The target is a putative thymidylate synthase from Methanothermobacter marburgensis. Its site combines aromatic side chains on helices and loops with several lysines and arginines.

Target sequence: AYEISVDEIAEGWLKLVEKIMSDGREIRDERGSLTREVMNTVVTIKNPLGRSGDFYHLPARSLINIRVPEGYFWSGEKLEKYSEQFLSDDRKGFVYTYGNRLRAHFGVDQVDRAIERLKNCKESRRATMVTWDPKIDTESDEVPCMILVDFKVREGRLFTTALWRSHDIYGAWFPNAVGLAYLADHVASEVGVEVGHITIHSISAHIYEVNFKEAKEVIKNG

Starting minibinder, 64 residues: MTFEEKMFNFLVFTDEEKEEALEGAVKYFMKKGLTEEEAKEKVDDIVMFHFQDDGDLDDSFLDL

Co-folded model of the target and the binder:
């Protein structure tokens, strides 16, 4: 297990990469690809929208470029598009997307319902959303990695916690943290509160062997 | 490795191989009849799915 608190998303990503590369256990996935893995990483990000806290200047490009190797392939406008997908019900032909699971798949818009609960009772402990569908996901090879998102409002701030059963730290954690921050900002804005901390719990936090060299370079430069 | 194999194994590519695969995927979809803008959006959707899924994509997701 590994639990940390950081100021910004990029710092969390760097510390996770460092931890997995230094202390991770080698294990092959179900398809035989070698990974290094740390089970149960918990990262709390105190300023998920950046140091300014300014929603209108979401700093995804700067966060991506500050502490990642040159040529990190997913940045800028693509990160914004990905973040917007968390709130879109369009599956785009895939068996699922996070936004579709959150807003349409179960026949309810869980995002709007969570917002209404928090508007009706600021201290509610029931503003929880899920993507995992036991009727189909228990038998599918294509299952969502982020399975639960929970909101709490305390002292005028929205605290967000999300659980990933499996997380590609090098390739996916950073975009996912940005997307979760975008979702949290939407909810906070609708409820009328500020964005507080975001906590990401990854049960299997791993890095694929093909990324080992690049991960080591990130650590050296960080 | 073919284009299809590259897209199916995207998660196990180096950053340089990912960039090459993305460029090739755009060309692939354009040859299938999509405009450049449509092809880029389709490729972005495939990468987004890799961020959310713990498995490799198969041909059914590429609409081949």
């Amino acid at each position: 297990a590994y639990e940390i608190s950081v100021d910004e998303i990029a710092e969390g990503w760097l510390k996770l990469v460092e931890k997995i590369m230094s202390d991770g256990r080698e294990i092959r996935d179900e398809r035989g690809s070698l990974t290094r893995e740390v089970m149960n990483t918990v990262v709390t990000i105190k300023n998920p929208l950046g140091r300014s806290g300014d929603f209108y200047h979401l700093p995804a490009r700067s966060l991506i470029n500050i502490r990642v190797p040159e040529g990190y392939f997913w940045s800028g406008e693509k990160l914004e598009k990905y973040s917007e997908q968390f709130l879109s019900d369009d599956r785009k032909g895939f068996v699922y997307t996070y936004g579709n699971r959150l807003r349409a798949h179960f026949g309810v818009d869980q995002v709007d319902r969570a917002i209404e609960r928090l508007k009706n009772c600021k201290e509610s402990r029931r503003a929880t959303m899920v993507t995992w569908d036991p009727k189909i996901d228990t038998e599918s090879d294509e299952v969502p990695c982020m399975i639960l998102v929970d909101f709490k409002v305390r002292e005028g701030r929205l605290f967000t916690t999300a659980l990933w059963r499996s997380h590609d730290i090098y390739g996916a954690w950073f975009p996912n943290a940005v997307g979760l921050a975008y979702l949290a900002d939407h909810v906070a804005s609708e409820v009328g509160v500020e964005v507080g901390h975001i906590t990401i719990h990854s049960i299997s936090a791993h890095i694929y062997e093909v990324n080992f060299k690049e991960a080591k370079e990130v650590i050296k430069n960080g | 490795m073919t284009f299809e194999e590259k897209m199916f194994n995207f998660l196990v590519f180096t950053d340089e191989e990912k960039e090459e695969a993305l460029e090739g995927a755009v060309k692939y979809f354009m040859k299938k009849g999509l405009t450049e803008e449509e092809a880029k959006e389709k490729v972005d959707d495939i990468v987004m799915f890799h961020f959310q899924d713990d498995g490799d994509l198969d041909d059914s997701f590429l609409d081949l």

The binder's third helix lies against target W74, Y82, F94 and Y96, and the following acidic loop reaches target R31 and R165. All structures and binding outcomes here are computed, not measured. Each round edits the reference, meaning the best binder so far.

## Round 1: position 55

The edit is G to R at position 55, a loop glycine that grazes target R31, D141 and E142. The resulting binder is predicted to be looser than the reference. It has no reliable pose, so contacts cannot explain the loss.

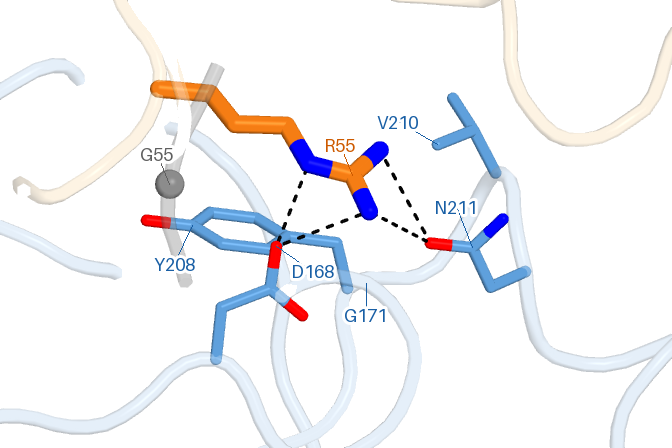
G to R at position 55 near target D168, Y208 and N211, with the old binder laid onto the new pose (old residue gray, new orange, target blue). These views use one predicted model apiece and draw its polar contacts as dashes; the description keeps to bonds found in a majority of the models.

## Round 2: positions 51 and 53

Helix 3 takes F to Y at position 51 and D to T at position 53. F51 rests against target W74, Y82, A172 and P175; D53 hydrogen-bonds to target Y96, close to E142.

The predicted binding verdict is favorable, and both edits carry forward. The pose shifts, setting Y51 against target F73, W74 and G171, and T53 against Y96. Relieving repulsion from target E142 may help, though neither edit is isolated.

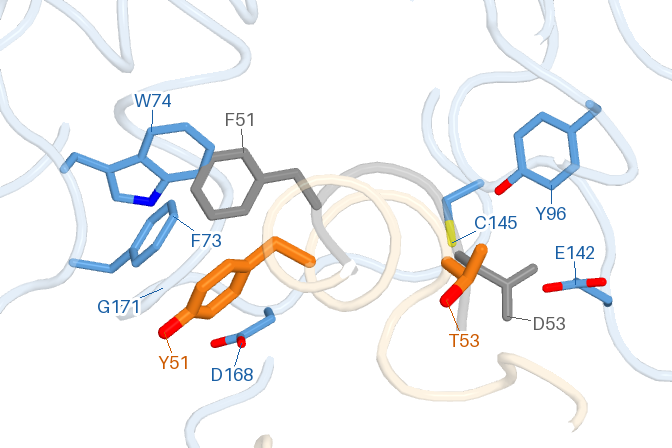
F to Y at position 51 and D to T at position 53, with target F73, W74, Y96 and E142.

## Round 3: position 14

T to G at position 14 removes a loop side chain that brushes target V210. In modelled binding, the advantage goes to the reference. G14 only skims target V210 and N211, while binder V12 loses target Y208. A more flexible loop may hold neighboring residues less well.

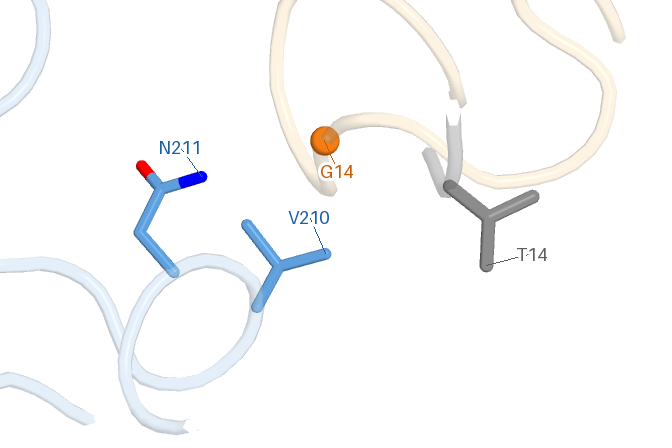
T to G at position 14 beside target V210 and N211, with the old binder overlaid on the new pose.

## Round 4: positions 14, 51 and 57

The edits are T to F at position 14, Y to V at position 51 and L to W at position 57. T14 grazes target V210, Y51 meets target F73, W74 and G171, and loop residue L57 leans on target F94.

The set is annotated as strongly reducing predicted affinity. In a shifted pose, F14 reaches target Y72, F73 and Y170, V51 touches target W74, Y82 and A172, and W57 finds no steady partner. Losing the ring at 51 may contribute.

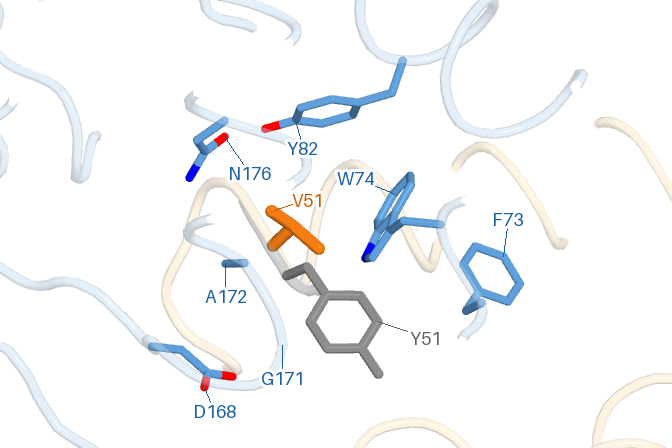
Y to V at position 51, with target W74, Y82 and A172.

## Round 5: positions 47, 48 and 49

Helix 3 takes V to L at position 47, M to W at position 48 and F to V at position 49. V47 touches target F73; M48 nestles among target F73, W74, K78, K81 and Y82; F49 covers target F94 and T97.

The result is predicted to bind far more loosely than the reference. No dependable pose emerges. Tryptophan may be too bulky for methionine's niche, but the edits cannot be separated.

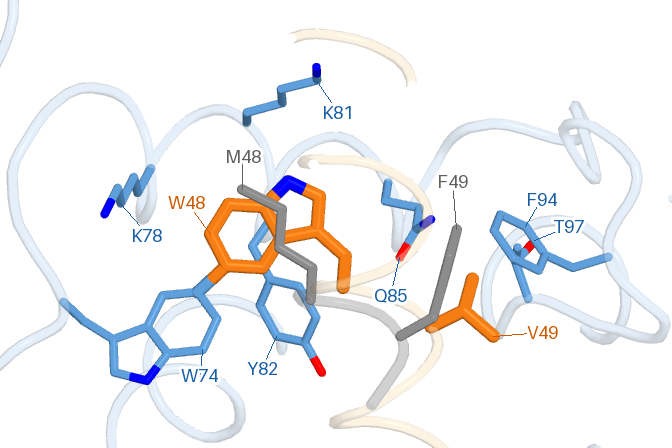
M to W at position 48 and F to V at position 49, with target W74, Y82 and F94.

## Round 6: positions 10, 13 and 15

The edits are F to Y at position 10, F to L at position 13 and D to Y at position 15. In the loop, F10 lacks a steady contact and F13 grazes target V210. On helix 2, D15 sits near target E214.

For predicted binding, the verdict is favorable, and all three are kept. Y15 lies against target G71, while Y10 and L13 make only glancing contacts. Removing an acid beside E214 plausibly contributes, though credit belongs to the set.

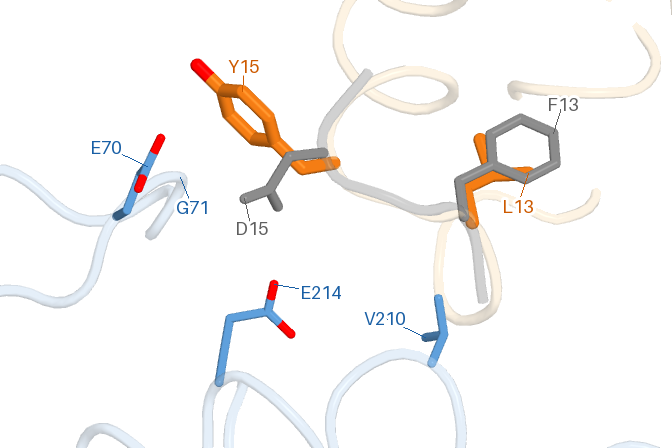
D to Y at position 15 and F to L at position 13, with target G71, V210 and E214.

## Round 7: positions 15, 52 and 56

This round combines Y to P at position 15, Q to I at position 52 and D to Q at position 56. Y15 touches target G71. Q52, on helix 3, sits among target Y82, Y96 and Y98 and hydrogen-bonds to Q85. Loop residue D56 pairs with target R31.

Modelled binding is about tied, and the reference stays. P15 skims target E214, and Q56 hydrogen-bonds to target E30. I52 retains the tyrosine packing and backbone bonds to target Y98 and C145, which may matter more than glutamine's amide.

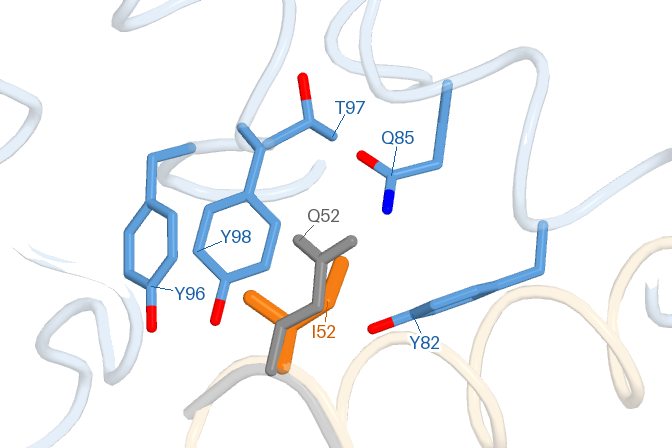
Q to I at position 52, with target Y82, Q85, Y96 and Y98.

## Round 8: positions 54 and 64

The C-terminal loop takes D to Y at position 54 and L to I at position 64. D54 forms a salt bridge with target R165 and hydrogen bonds with S166 and Y208; L64 touches target G93 and F94.

The computed annotation is affinity-reducing. Y54 lies against target C145, S166, H206 and Y208, and I64 keeps only target G93. The added packing may not repay the lost charge pair.

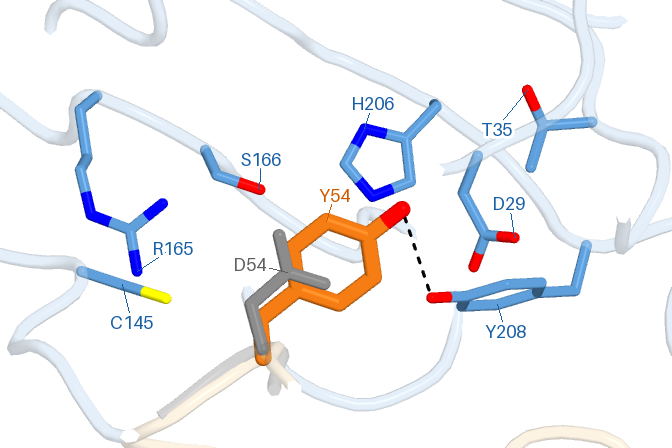
D to Y at position 54, with target R165, S166, H206 and Y208.

## Round 9: positions 48 and 51

The edits are M to G at position 48 and Y to L at position 51. Both old residues touch target W74, with M48 also reaching target F73, K78, K81 and Y82.

This binder is expected to be looser than the reference. L51 still meets target W74 and A172, but G48 hardly reaches the target. Glycine probably leaves a gap and may weaken the helix; losing the ring at 51 could also count.

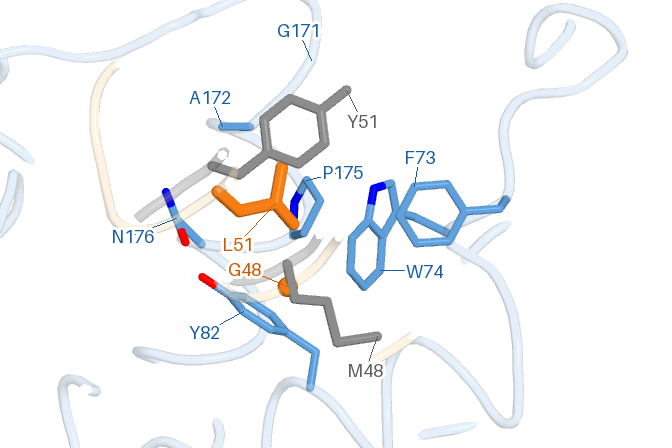
M to G at position 48 and Y to L at position 51, with target W74, Y82 and A172.

## Round 10: position 54

D to W at position 54 replaces the partner of target R165, S166 and Y208. The computed binding verdict is unfavorable. W54 lies instead against target D29, E30 and R31, and binder D56 loses its salt bridge to R31. This polar spot seems ill suited to a large ring.

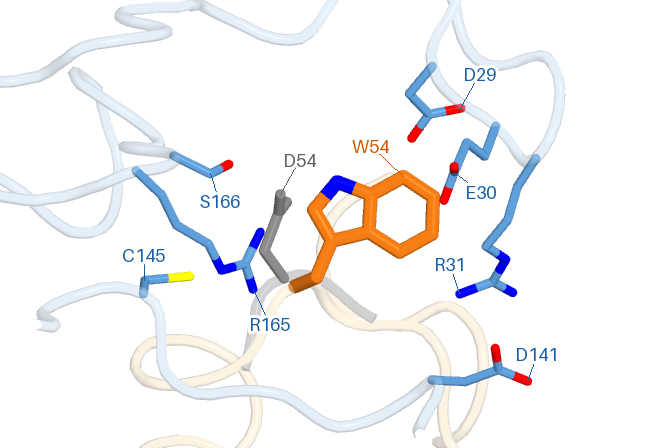
D to W at position 54, with target D29, E30, R31 and R165.

## Round 11: positions 49 and 52

The edits are F to L at position 49 and Q to P at position 52. F49 touches target F94 and Y96, while Q52's backbone bonds to target Y96, Y98 and C145.

The reference has a large advantage in predicted binding. The variant cannot be placed with confidence. Proline may distort the helix where those backbone bonds form, although it is not tested alone.

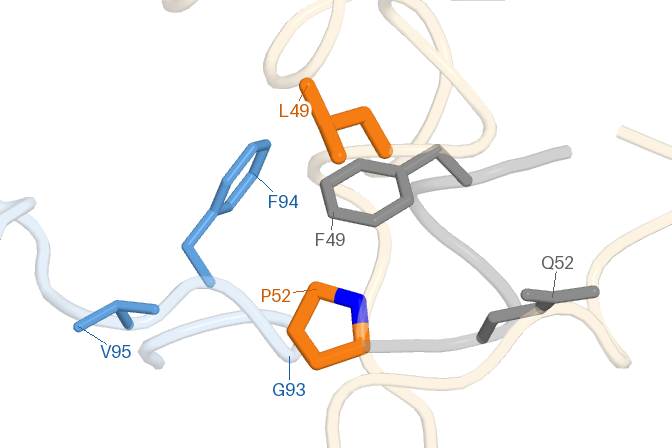
F to L at position 49 and Q to P at position 52 near target G93, F94 and V95, with the old binder overlaid on the new pose.

## Round 12: position 56

D to N at position 56 neutralizes the acid paired with target R31. The annotation is roughly neutral for predicted affinity, and the reference stays. N56 only brushes target R31 and E142, while binder L57 gains target R31 and D141. The salt bridge appears replaceable.

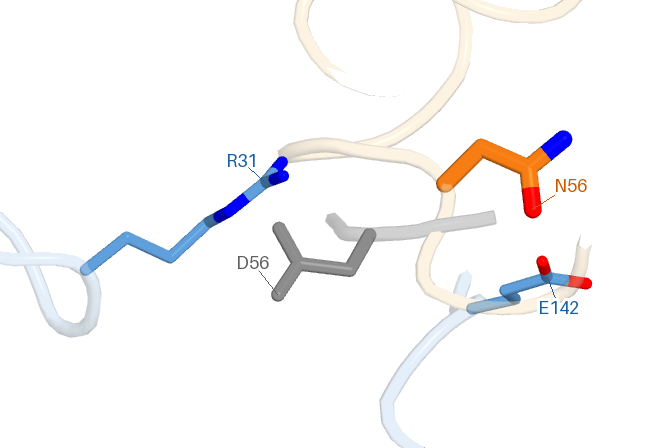
D to N at position 56, with target R31 and E142.

## Round 13: positions 49, 53 and 54

The edits are F to V at position 49, T to W at position 53 and D to S at position 54. F49 touches target F94 and Y96, T53 bonds to target Y96 and V143, and D54 pairs with target R165.

The variant is predicted to bind about as tightly as the reference, which stays. V49 keeps target F94, W53 spreads across target Y96, T97, R101, V143 and P144, and S54 makes a backbone bond with V143. Broader packing may offset the lost salt bridge.

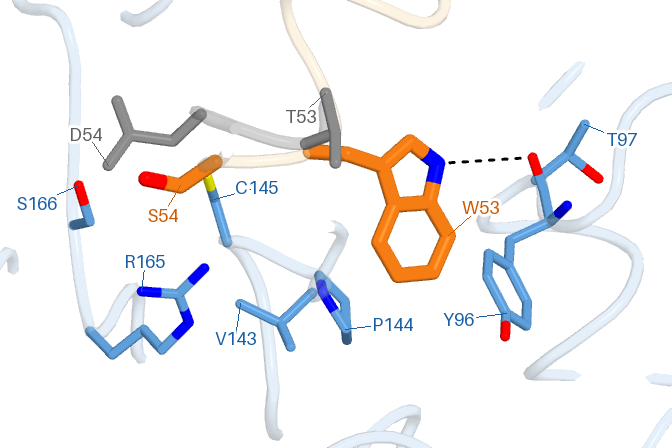
T to W at position 53 and D to S at position 54, with target Y96, V143, P144 and R165.

## Round 14: position 49

F to I at position 49 replaces the ring lying on target F94 and Y96. The modelled binding verdict is slightly favorable, and the edit is kept. I49 touches target F94 and T97, and binder T53 gains target E142. Isoleucine may let the helix settle a little better.

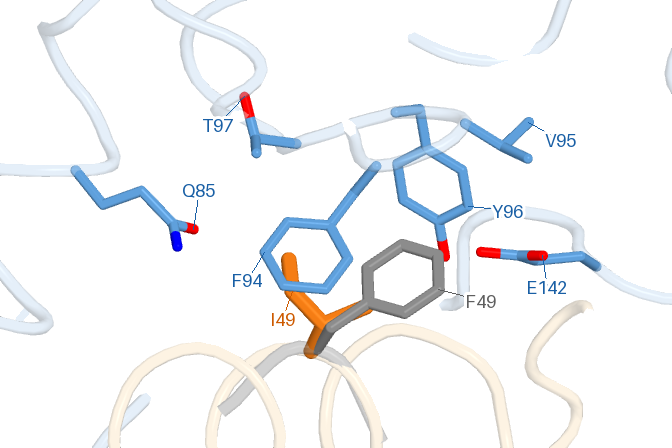
F to I at position 49, with target F94, Y96 and T97.

## Round 15: position 8

F to K at position 8 changes a helix 1 residue whose backbone hydrogen-bonds to target R31. The advantage in predicted binding goes to the variant, which becomes the reference. K8 has no lasting target contact, so its own contacts do not explain the gain. Elsewhere, binder Q52 regains a backbone bond to target Y98.

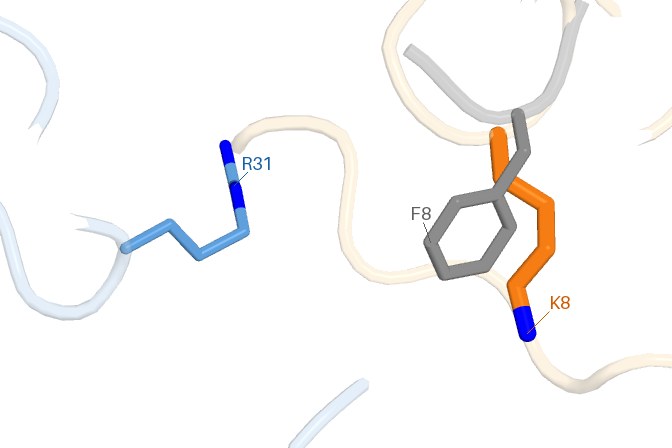
F to K at position 8, with target R31.

## The best design

The best design carries the edits of rounds 2, 6, 14 and 15, and its predicted binding ranks far above that of the start.

Final sequence: MTFEEKMKNYLVLTYEEKEEALEGAVKYFMKKGLTEEEAKEKVDDIVMIHYQTDGDLDDSFLDL

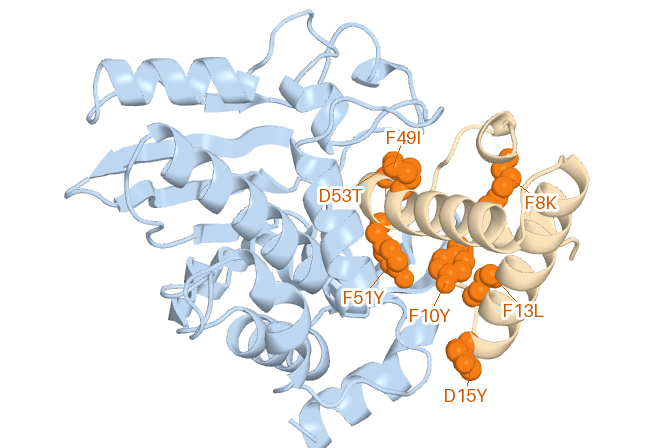
The final complex, with the target pale blue, the binder pale orange and side chains that differ from the start as orange spheres.

The predictions favor an interface carried by helix 3 and the loop after it. They favor flexible, hydrophobic M48 and aromatic Y51 around target W74, with a slight preference for isoleucine over phenylalanine at 49, against target F94. Position 52 appears to need packing among the target's tyrosines and intact backbone bonds. Position 54 suits a small acid facing target R165, while the charge at 56 seems optional.

The predictions lean against acids at 15 and 53, near target E214 and E142, large rings at 54, glycine at 14 and arginine at 55. Glycine or tryptophan at 48 and proline at 52 also look best avoided. The preferences at 15, 48, 51, 52 and 53 rest on combined edits and are less certain.